The target was the UPF0235 protein ENI37_04780 from Chloroflexota.

Target sequence: MKGLRVTEAEDGCTFGVHVVPRSRRDTVVGLYGEALKVRLAAPPVEGKANRALRVFLAGRLGVTVGAVEIISGHASRHKIVHVTGVQTAQVHALLSDEHR

Starting nanobody binder, numbered sequentially along the chain: QVQLQESGGGLVQAGGSLRLSCAASGNISNIISMGWYRQAPGKEREFVASIYSSGYTRYADSVKGRFTISRDNAKNTVYLQMNSLKPEDTAVYYCAVLLLLDIPTLPTRRYWGQGTQVTVSS

Co-folded model of the target and the binder:
Amino acid sequence: MKGLRVTEAEDGCTFGVHVVPRSRRDTVVGLYGEALKVRLAAPPVEGKANRALRVFLAGRLGVTVGAVEIISGHASRHKIVHVTGVQTAQVHALLSDEHR
Amino acid sequence: QVQLQESGGGLVQAGGSLRLSCAASGNISNIISMGWYRQAPGKEREFVASIYSSGYTRYADSVKGRFTISRDNAKNTVYLQMNSLKPEDTAVYYCAVLLLLDIPTLPTRRYWGQGTQVTVSS
């Protein structure tokens, strides 16, 4: 069974996110392949869903919203994000907060 | 192939200003960040500043308030405006680019320029 793929660089971590918009609340629901599966309340309008994802991850990882960068997949449910100032263990810990 | 072309270094008196630039070209479709590092003689290379495509910036404490990083996304060019320069800012300044090389395996790699000398005389 494969887990969340996280690539750590000197300044932070890069990982995949699969987004399910128009949900009741923002939450981690598990994995989608090797990506983090996240439900967002925000509608699937590009600017809103992307900002909601950045705010959600920033809050859960304890970083500023600016530290969360979507580097690929701005118009796709399959996104690649880079988060500055976090380590691999912190990113994997997002799965522990499933259904919270 | 990734190519980084730096310019703007030189000799300046303490209190002066310089502006560095670095243009990235080649296979650069997924840039995570662009930035600057520096290495003084006998010391390890240290982080100076970086900027992300969203405009988010980071600075080393020693340069905050004096240096400003900016980016022209259309030209894939990063700039470092260095004001209030001090002799301890003397170093070779390296442009750096962090790339995402492939999806879905997510390998990343930092590429370096050749460096440009900045010398601040007292």

All structures and outcomes described here were predicted by computation, and none was measured in an experiment.

The first variant had phenylalanine in place of Tyr56 (CDR2) and serine in place of Thr105 (CDR3). Tyr56 had rested against the target's helical Gly66 and Ala67, while Thr105 had grazed its Arg5 and Thr7. Predicted affinity fell sharply, and the starting design remained the reference. No reliable complex emerged, so neither the lost hydroxyl nor the lost methyl could be singled out.

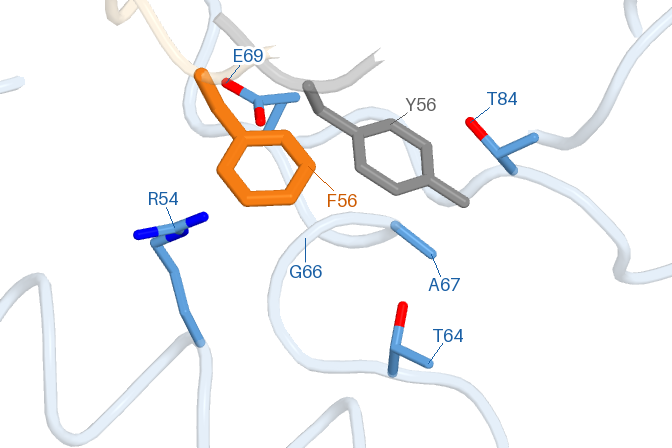
Phenylalanine in place of Tyr56 near target Gly66 and Ala67, with the old side chain gray, the new one orange and target residues blue. Here and below, any dashes link polar atoms that lie close in one sampled model; the description keeps to bonds found in a majority of the models.

Tyrosine was then put in place of Asn30 (CDR1), which had lightly touched the target's Ile71 and Ser72. This variant was a better predicted binder and became the reference. Tyr30 packed against both residues, probably covering more of their strand with its ring. Binder Tyr52 and Thr108 also gained packing on target Thr84 and Thr7, respectively.

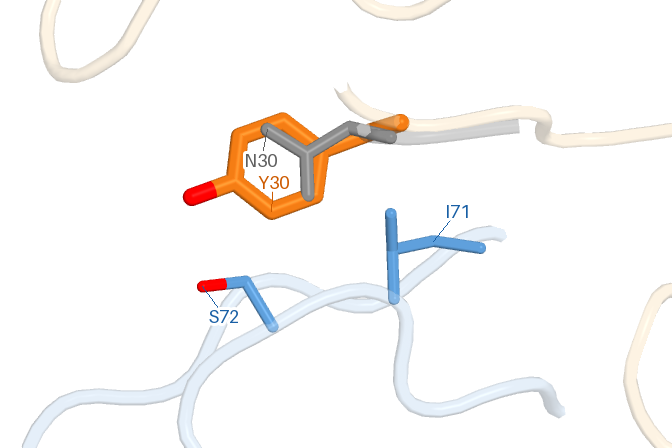
Tyrosine in place of Asn30, beside target Ile71 and Ser72.

Next came asparagine in place of Tyr30, which lay against target Ile71 and Ser72, and valine in place of Ile31, which skimmed Ile71. The pair was predicted to be harmful and was dropped. Val31 still skimmed Ile71, but Asn30 made no lasting contact, plausibly undoing the earlier gain.

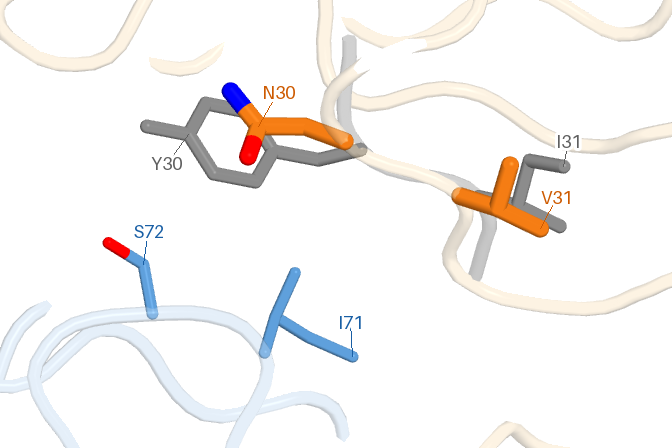
Asparagine in place of Tyr30 and valine in place of Ile31, near target Ile71 and Ser72.

In CDR3, valine went in place of Ile103, which packed against target Ile80, and arginine in place of Pro104, which brushed target Arg5. Predicted affinity rose, and both changes entered the reference. Val103 only grazed the target's Ser72 and Ile80, and Arg104 remained marginal to its Arg5, so the contacts did not explain the gain.

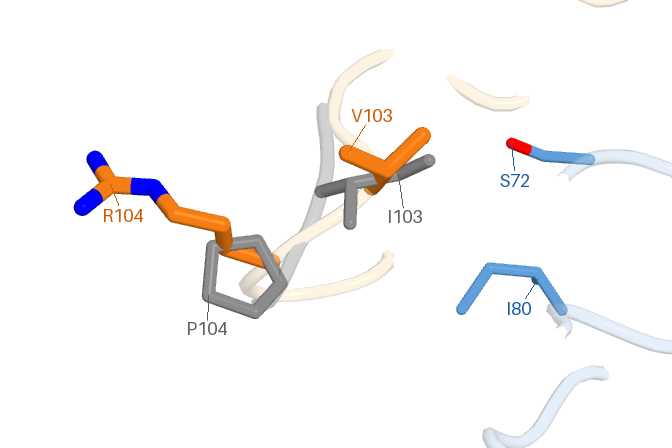
Valine in place of Ile103 and arginine in place of Pro104, with target Ser72 and Ile80.

Proline in place of Ser33 (CDR1) was combined with arginine in place of Tyr56. The serine had grazed target Asp11, and the tyrosine had covered target Gly66, Ala67 and Thr84. By the model, this variant was far less likely to bind, and it was discarded. Its position on the target was uncertain; either a constrained backbone or the missing ring could have contributed.

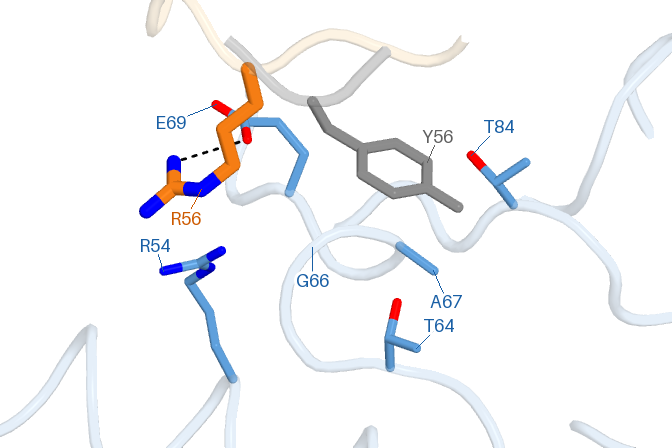
Arginine in place of Tyr56, near target Gly66, Ala67 and Thr84.

Another variant paired proline in place of Ser33, beside target Asp11, with glycine in place of Ser53 (CDR2), whose backbone and side chain both hydrogen-bonded to target Glu69. It scored far below the reference, which stood. Again no dependable complex was found. The shared proline, which removes a backbone NH and may have distorted CDR1, was a suspect, though it was never tried alone.

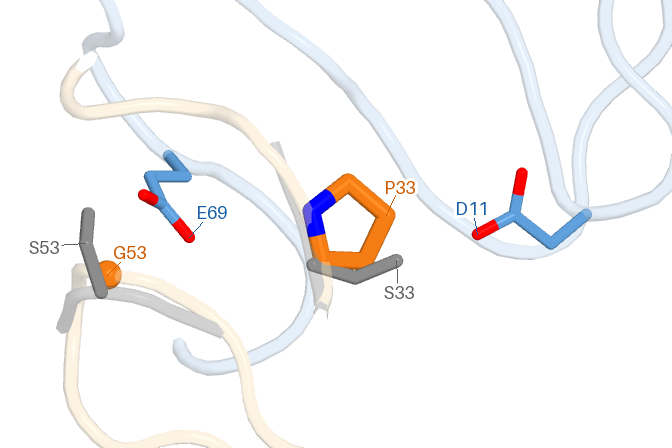
Glycine in place of Ser53 and proline in place of Ser33, laid onto the reference pose with target Asp11 and Glu69.

Arginine in place of Tyr56, the ring over target Gly66, Ala67 and Thr84, was then tried by itself. The change was predicted to be harmful and was not kept. Arg56 packed only against Gly66, and binder Ser53 lost its hydrogen bonds to target Glu69. A flat ring probably suited these small helical residues better than a flexible, charged chain.

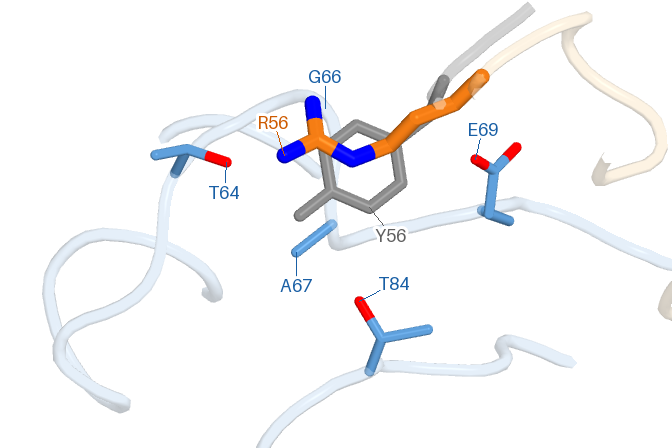
Arginine in place of Tyr56, with target Gly66, Ala67, Glu69 and Thr84.

Asparagine in place of Tyr30 accompanied arginine in place of Tyr56, removing the rings from the target's Ile71–Ser72 patch and its Gly66, Ala67 and Thr84 patch. The result was a poorer predicted binder and was set aside. Asn30 made only light contact. Arg56 formed a salt bridge with target Glu69 and hydrogen bonds to Thr84 and the Gly66 backbone. However, binder Tyr52 and Ser53 lost their bonds to Thr84 and Glu69, respectively, suggesting that arginine had merely taken over their partners.

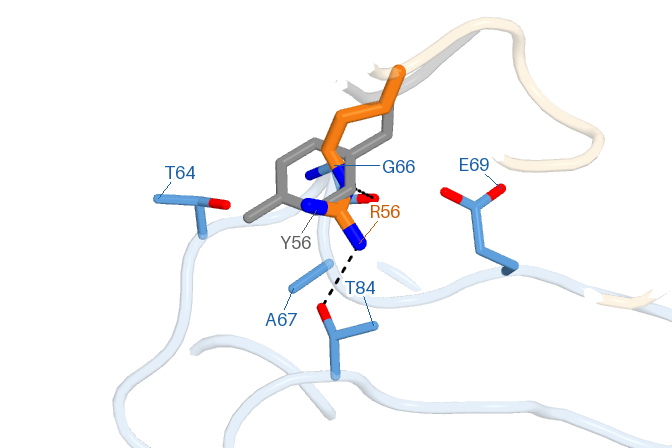
Arginine in place of Tyr56, among target Gly66, Glu69 and Thr84.

Asparagine in place of Tyr30, which covered target Ile71 and Ser72, was also combined with glycine in place of Ser53, a partner of target Glu69. This variant scored above the reference and replaced it. Asn30 touched its neighbors only lightly, Gly53 kept just the backbone bond to Glu69, and binder Tyr52 lost its packing on target Thr84. These losses did not explain the improvement, but the serine hydroxyl was evidently dispensable here.

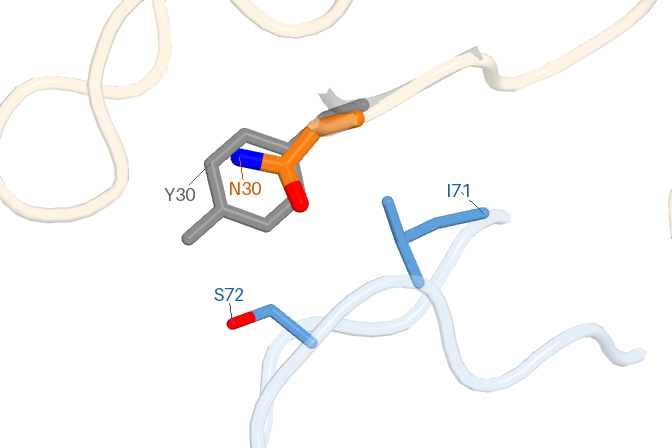
Asparagine in place of Tyr30, beside target Ile71 and Ser72.

The following variant carried arginine in place of Tyr56 and glutamate in place of Thr108 (CDR3). The old residues had lain against target Gly66, Ala67 and Thr84 and against target Thr7, respectively. Predicted affinity fell steeply, and neither change was retained. Arg56 hydrogen-bonded to Thr84 but left Gly66, while Glu108 stayed on Thr7 and bonded to target Thr14. Binder Arg110 gained a salt bridge with target Glu10. The added polar contacts may not have repaid the cost of stripping water from charged groups.

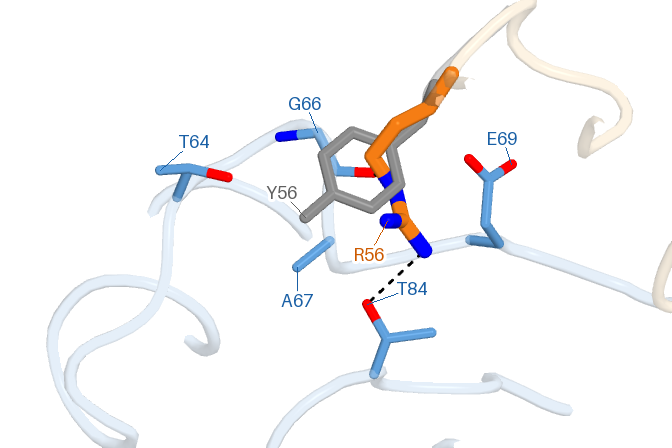
Arginine in place of Tyr56, near target Ala67 and Thr84.

Arginine was introduced both in place of Tyr56, over target Gly66, Ala67 and Thr84, and in place of Leu98 (CDR3), which grazed target Ala9, Asp11 and His82. The variant scored below the reference and was dropped. Arg56 packed on Gly66 and Ala67 and bonded to Thr84. Arg98 packed on Ala9 and, like binder Arg110, formed a salt bridge with target Glu10. These gains apparently did not offset the loss of the tyrosine.

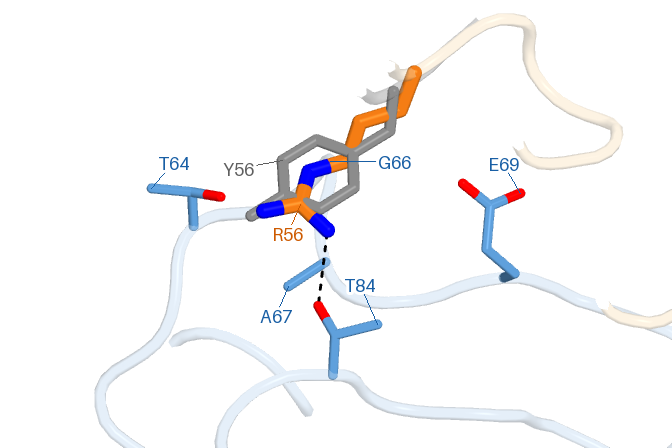
Arginine in place of Tyr56, against target Gly66, Ala67 and Thr84.

Phenylalanine in place of Ile32 (CDR1) came with isoleucine in place of Leu106 (CDR3). Ile32 had packed against target Ile71 and His82. Leu106 had sat against target Arg5, Phe15 and Ile80, its backbone bonded to Thr7. The variant was a much poorer predicted binder and was not pursued. No convincing complex formed, perhaps because one or both sites required a particular shape as well as hydrophobicity.

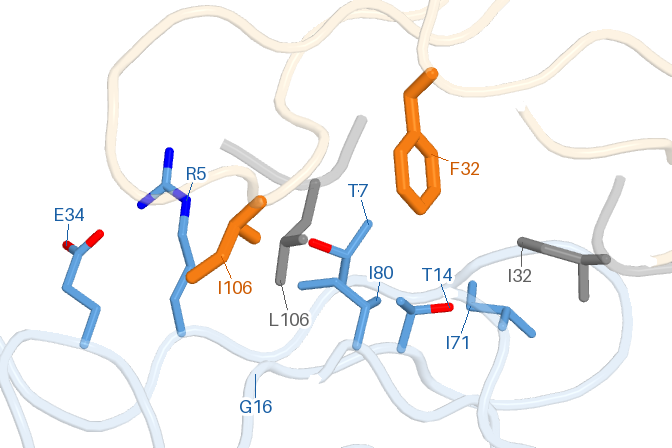
Isoleucine in place of Leu106 and phenylalanine in place of Ile32, with target Arg5, Thr7, Ile71 and Ile80.

Proline in place of Arg104 and lysine in place of Arg110 altered CDR3 residues that only brushed the target, at Arg5 and at Glu10 and Asp11, respectively. The model made this variant less likely to bind, so the reference stood. Pro104 still grazed Arg5 and Lys110 formed a salt bridge with Glu10, leaving the decline unexplained.

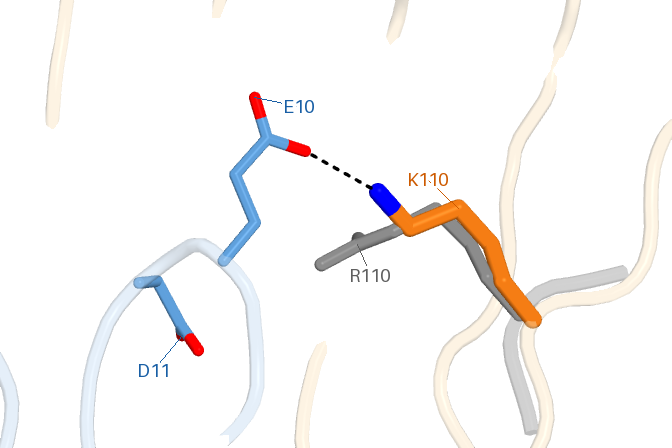
Lysine in place of Arg110, near target Glu10 and Asp11.

Phenylalanine was put in place of Leu98 and tyrosine in place of Arg110. Both old residues had made only glancing contacts, Leu98 with target Ala9, Asp11 and His82, and Arg110 with target Glu10 and Asp11. The pair was predicted to be helpful and was carried forward. Phe98 packed against Ala9 and Tyr110 against Glu10, suggesting that this acidic loop and its adjoining strand suited broad aromatic contact, although the two effects were not separated.

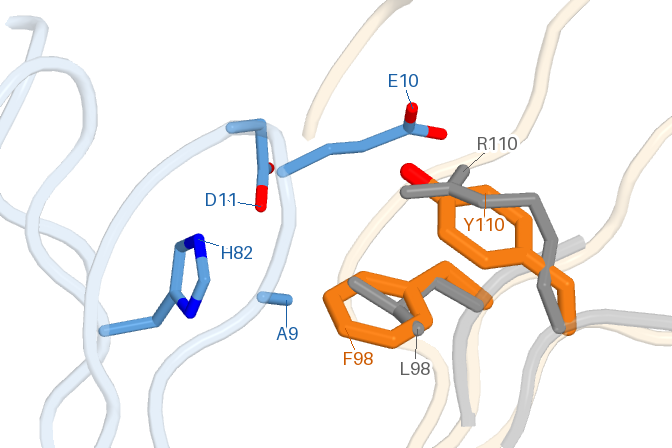
Phenylalanine in place of Leu98 and tyrosine in place of Arg110, with target Ala9, Glu10, Asp11 and His82.

In CDR2, phenylalanine went in place of Tyr52, which hydrogen-bonded to target Asp11, and tyrosine in place of Arg58, which skimmed target Asp11 and Thr84. Predicted affinity dropped far below that of the reference, which was retained. The binder could not be placed reliably. Losing the hydroxyl that reached Asp11 was a plausible cause, but the change at 58 could also have mattered.

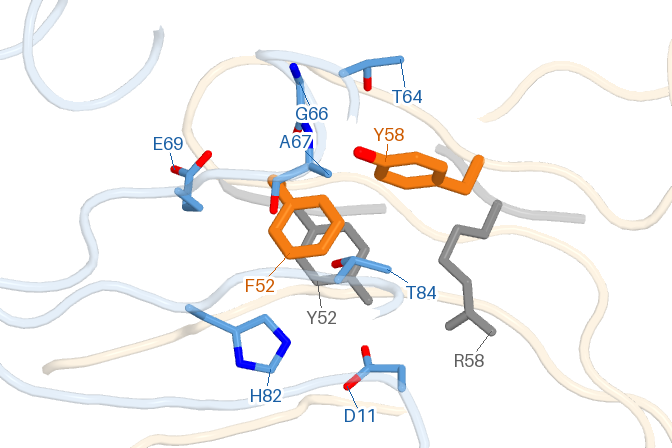
Phenylalanine in place of Tyr52 and tyrosine in place of Arg58, near target Asp11 and Thr84.

Lysine in place of Tyr52, the partner of target Asp11, was joined by alanine in place of Tyr110, which lay against target Glu10. These changes were predicted to be very harmful and were rejected. Lys52 bonded instead to target His82, Thr84 and the Ala67 backbone, while Ala110 made no stable contact. Binder Ser33 and Arg58 gained polar contacts with Glu10, but framework Tyr37 lost its bond there, and Phe98 and Thr108 lost their packing. Removing both rings seemed to have rearranged the interface.

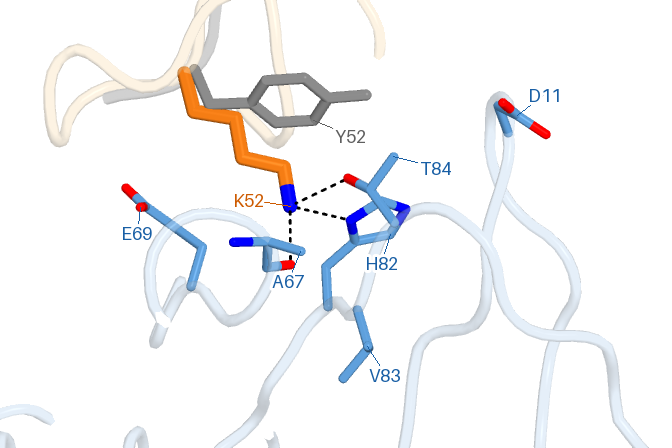
Lysine in place of Tyr52, with target Asp11, Ala67, His82 and Thr84.

The best design overall carried Gly53, Phe98, Val103, Arg104 and Tyr110. It was a far better predicted binder than the start, with a confidently modelled interface.

Final sequence: QVQLQESGGGLVQAGGSLRLSCAASGNISNIISMGWYRQAPGKEREFVASIYGSGYTRYADSVKGRFTISRDNAKNTVYLQMNSLKPEDTAVYYCAVFLLLDVRTLPTRYYWGQGTQVTVSS

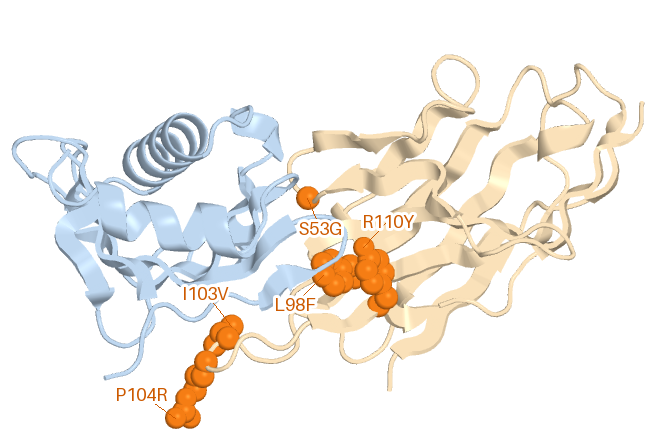
The whole final complex, with the target pale blue, the binder pale orange and side chains that differ from the start as orange spheres.

The predictions favored aliphatic binder residues on the target's strands: Ile32 against Ile71 and His82, Leu100 against Ile71 and Ile80, Val103 against Ile80, and Leu106 against Arg5, Phe15 and Ile80. They favored rings around this core, with Tyr56 over target Gly66, Ala67 and Thr84, and Phe98 and Tyr110 together over Ala9 and Glu10. Hydrogen bonds ran from binder Tyr52 to Asp11, Tyr37 to Glu10, Ser54 and the Gly53 backbone to Glu69, and the Leu106 backbone to Thr7.

The clearest change to avoid, by the model, was arginine at binder position 56. Proline at 33, replacement of Tyr52, and joint reshaping of Ile32 and Leu106 were also disfavored, though only in paired changes. Despite the target's acidic residues, added salt bridges did not accompany better predicted binding in any variant.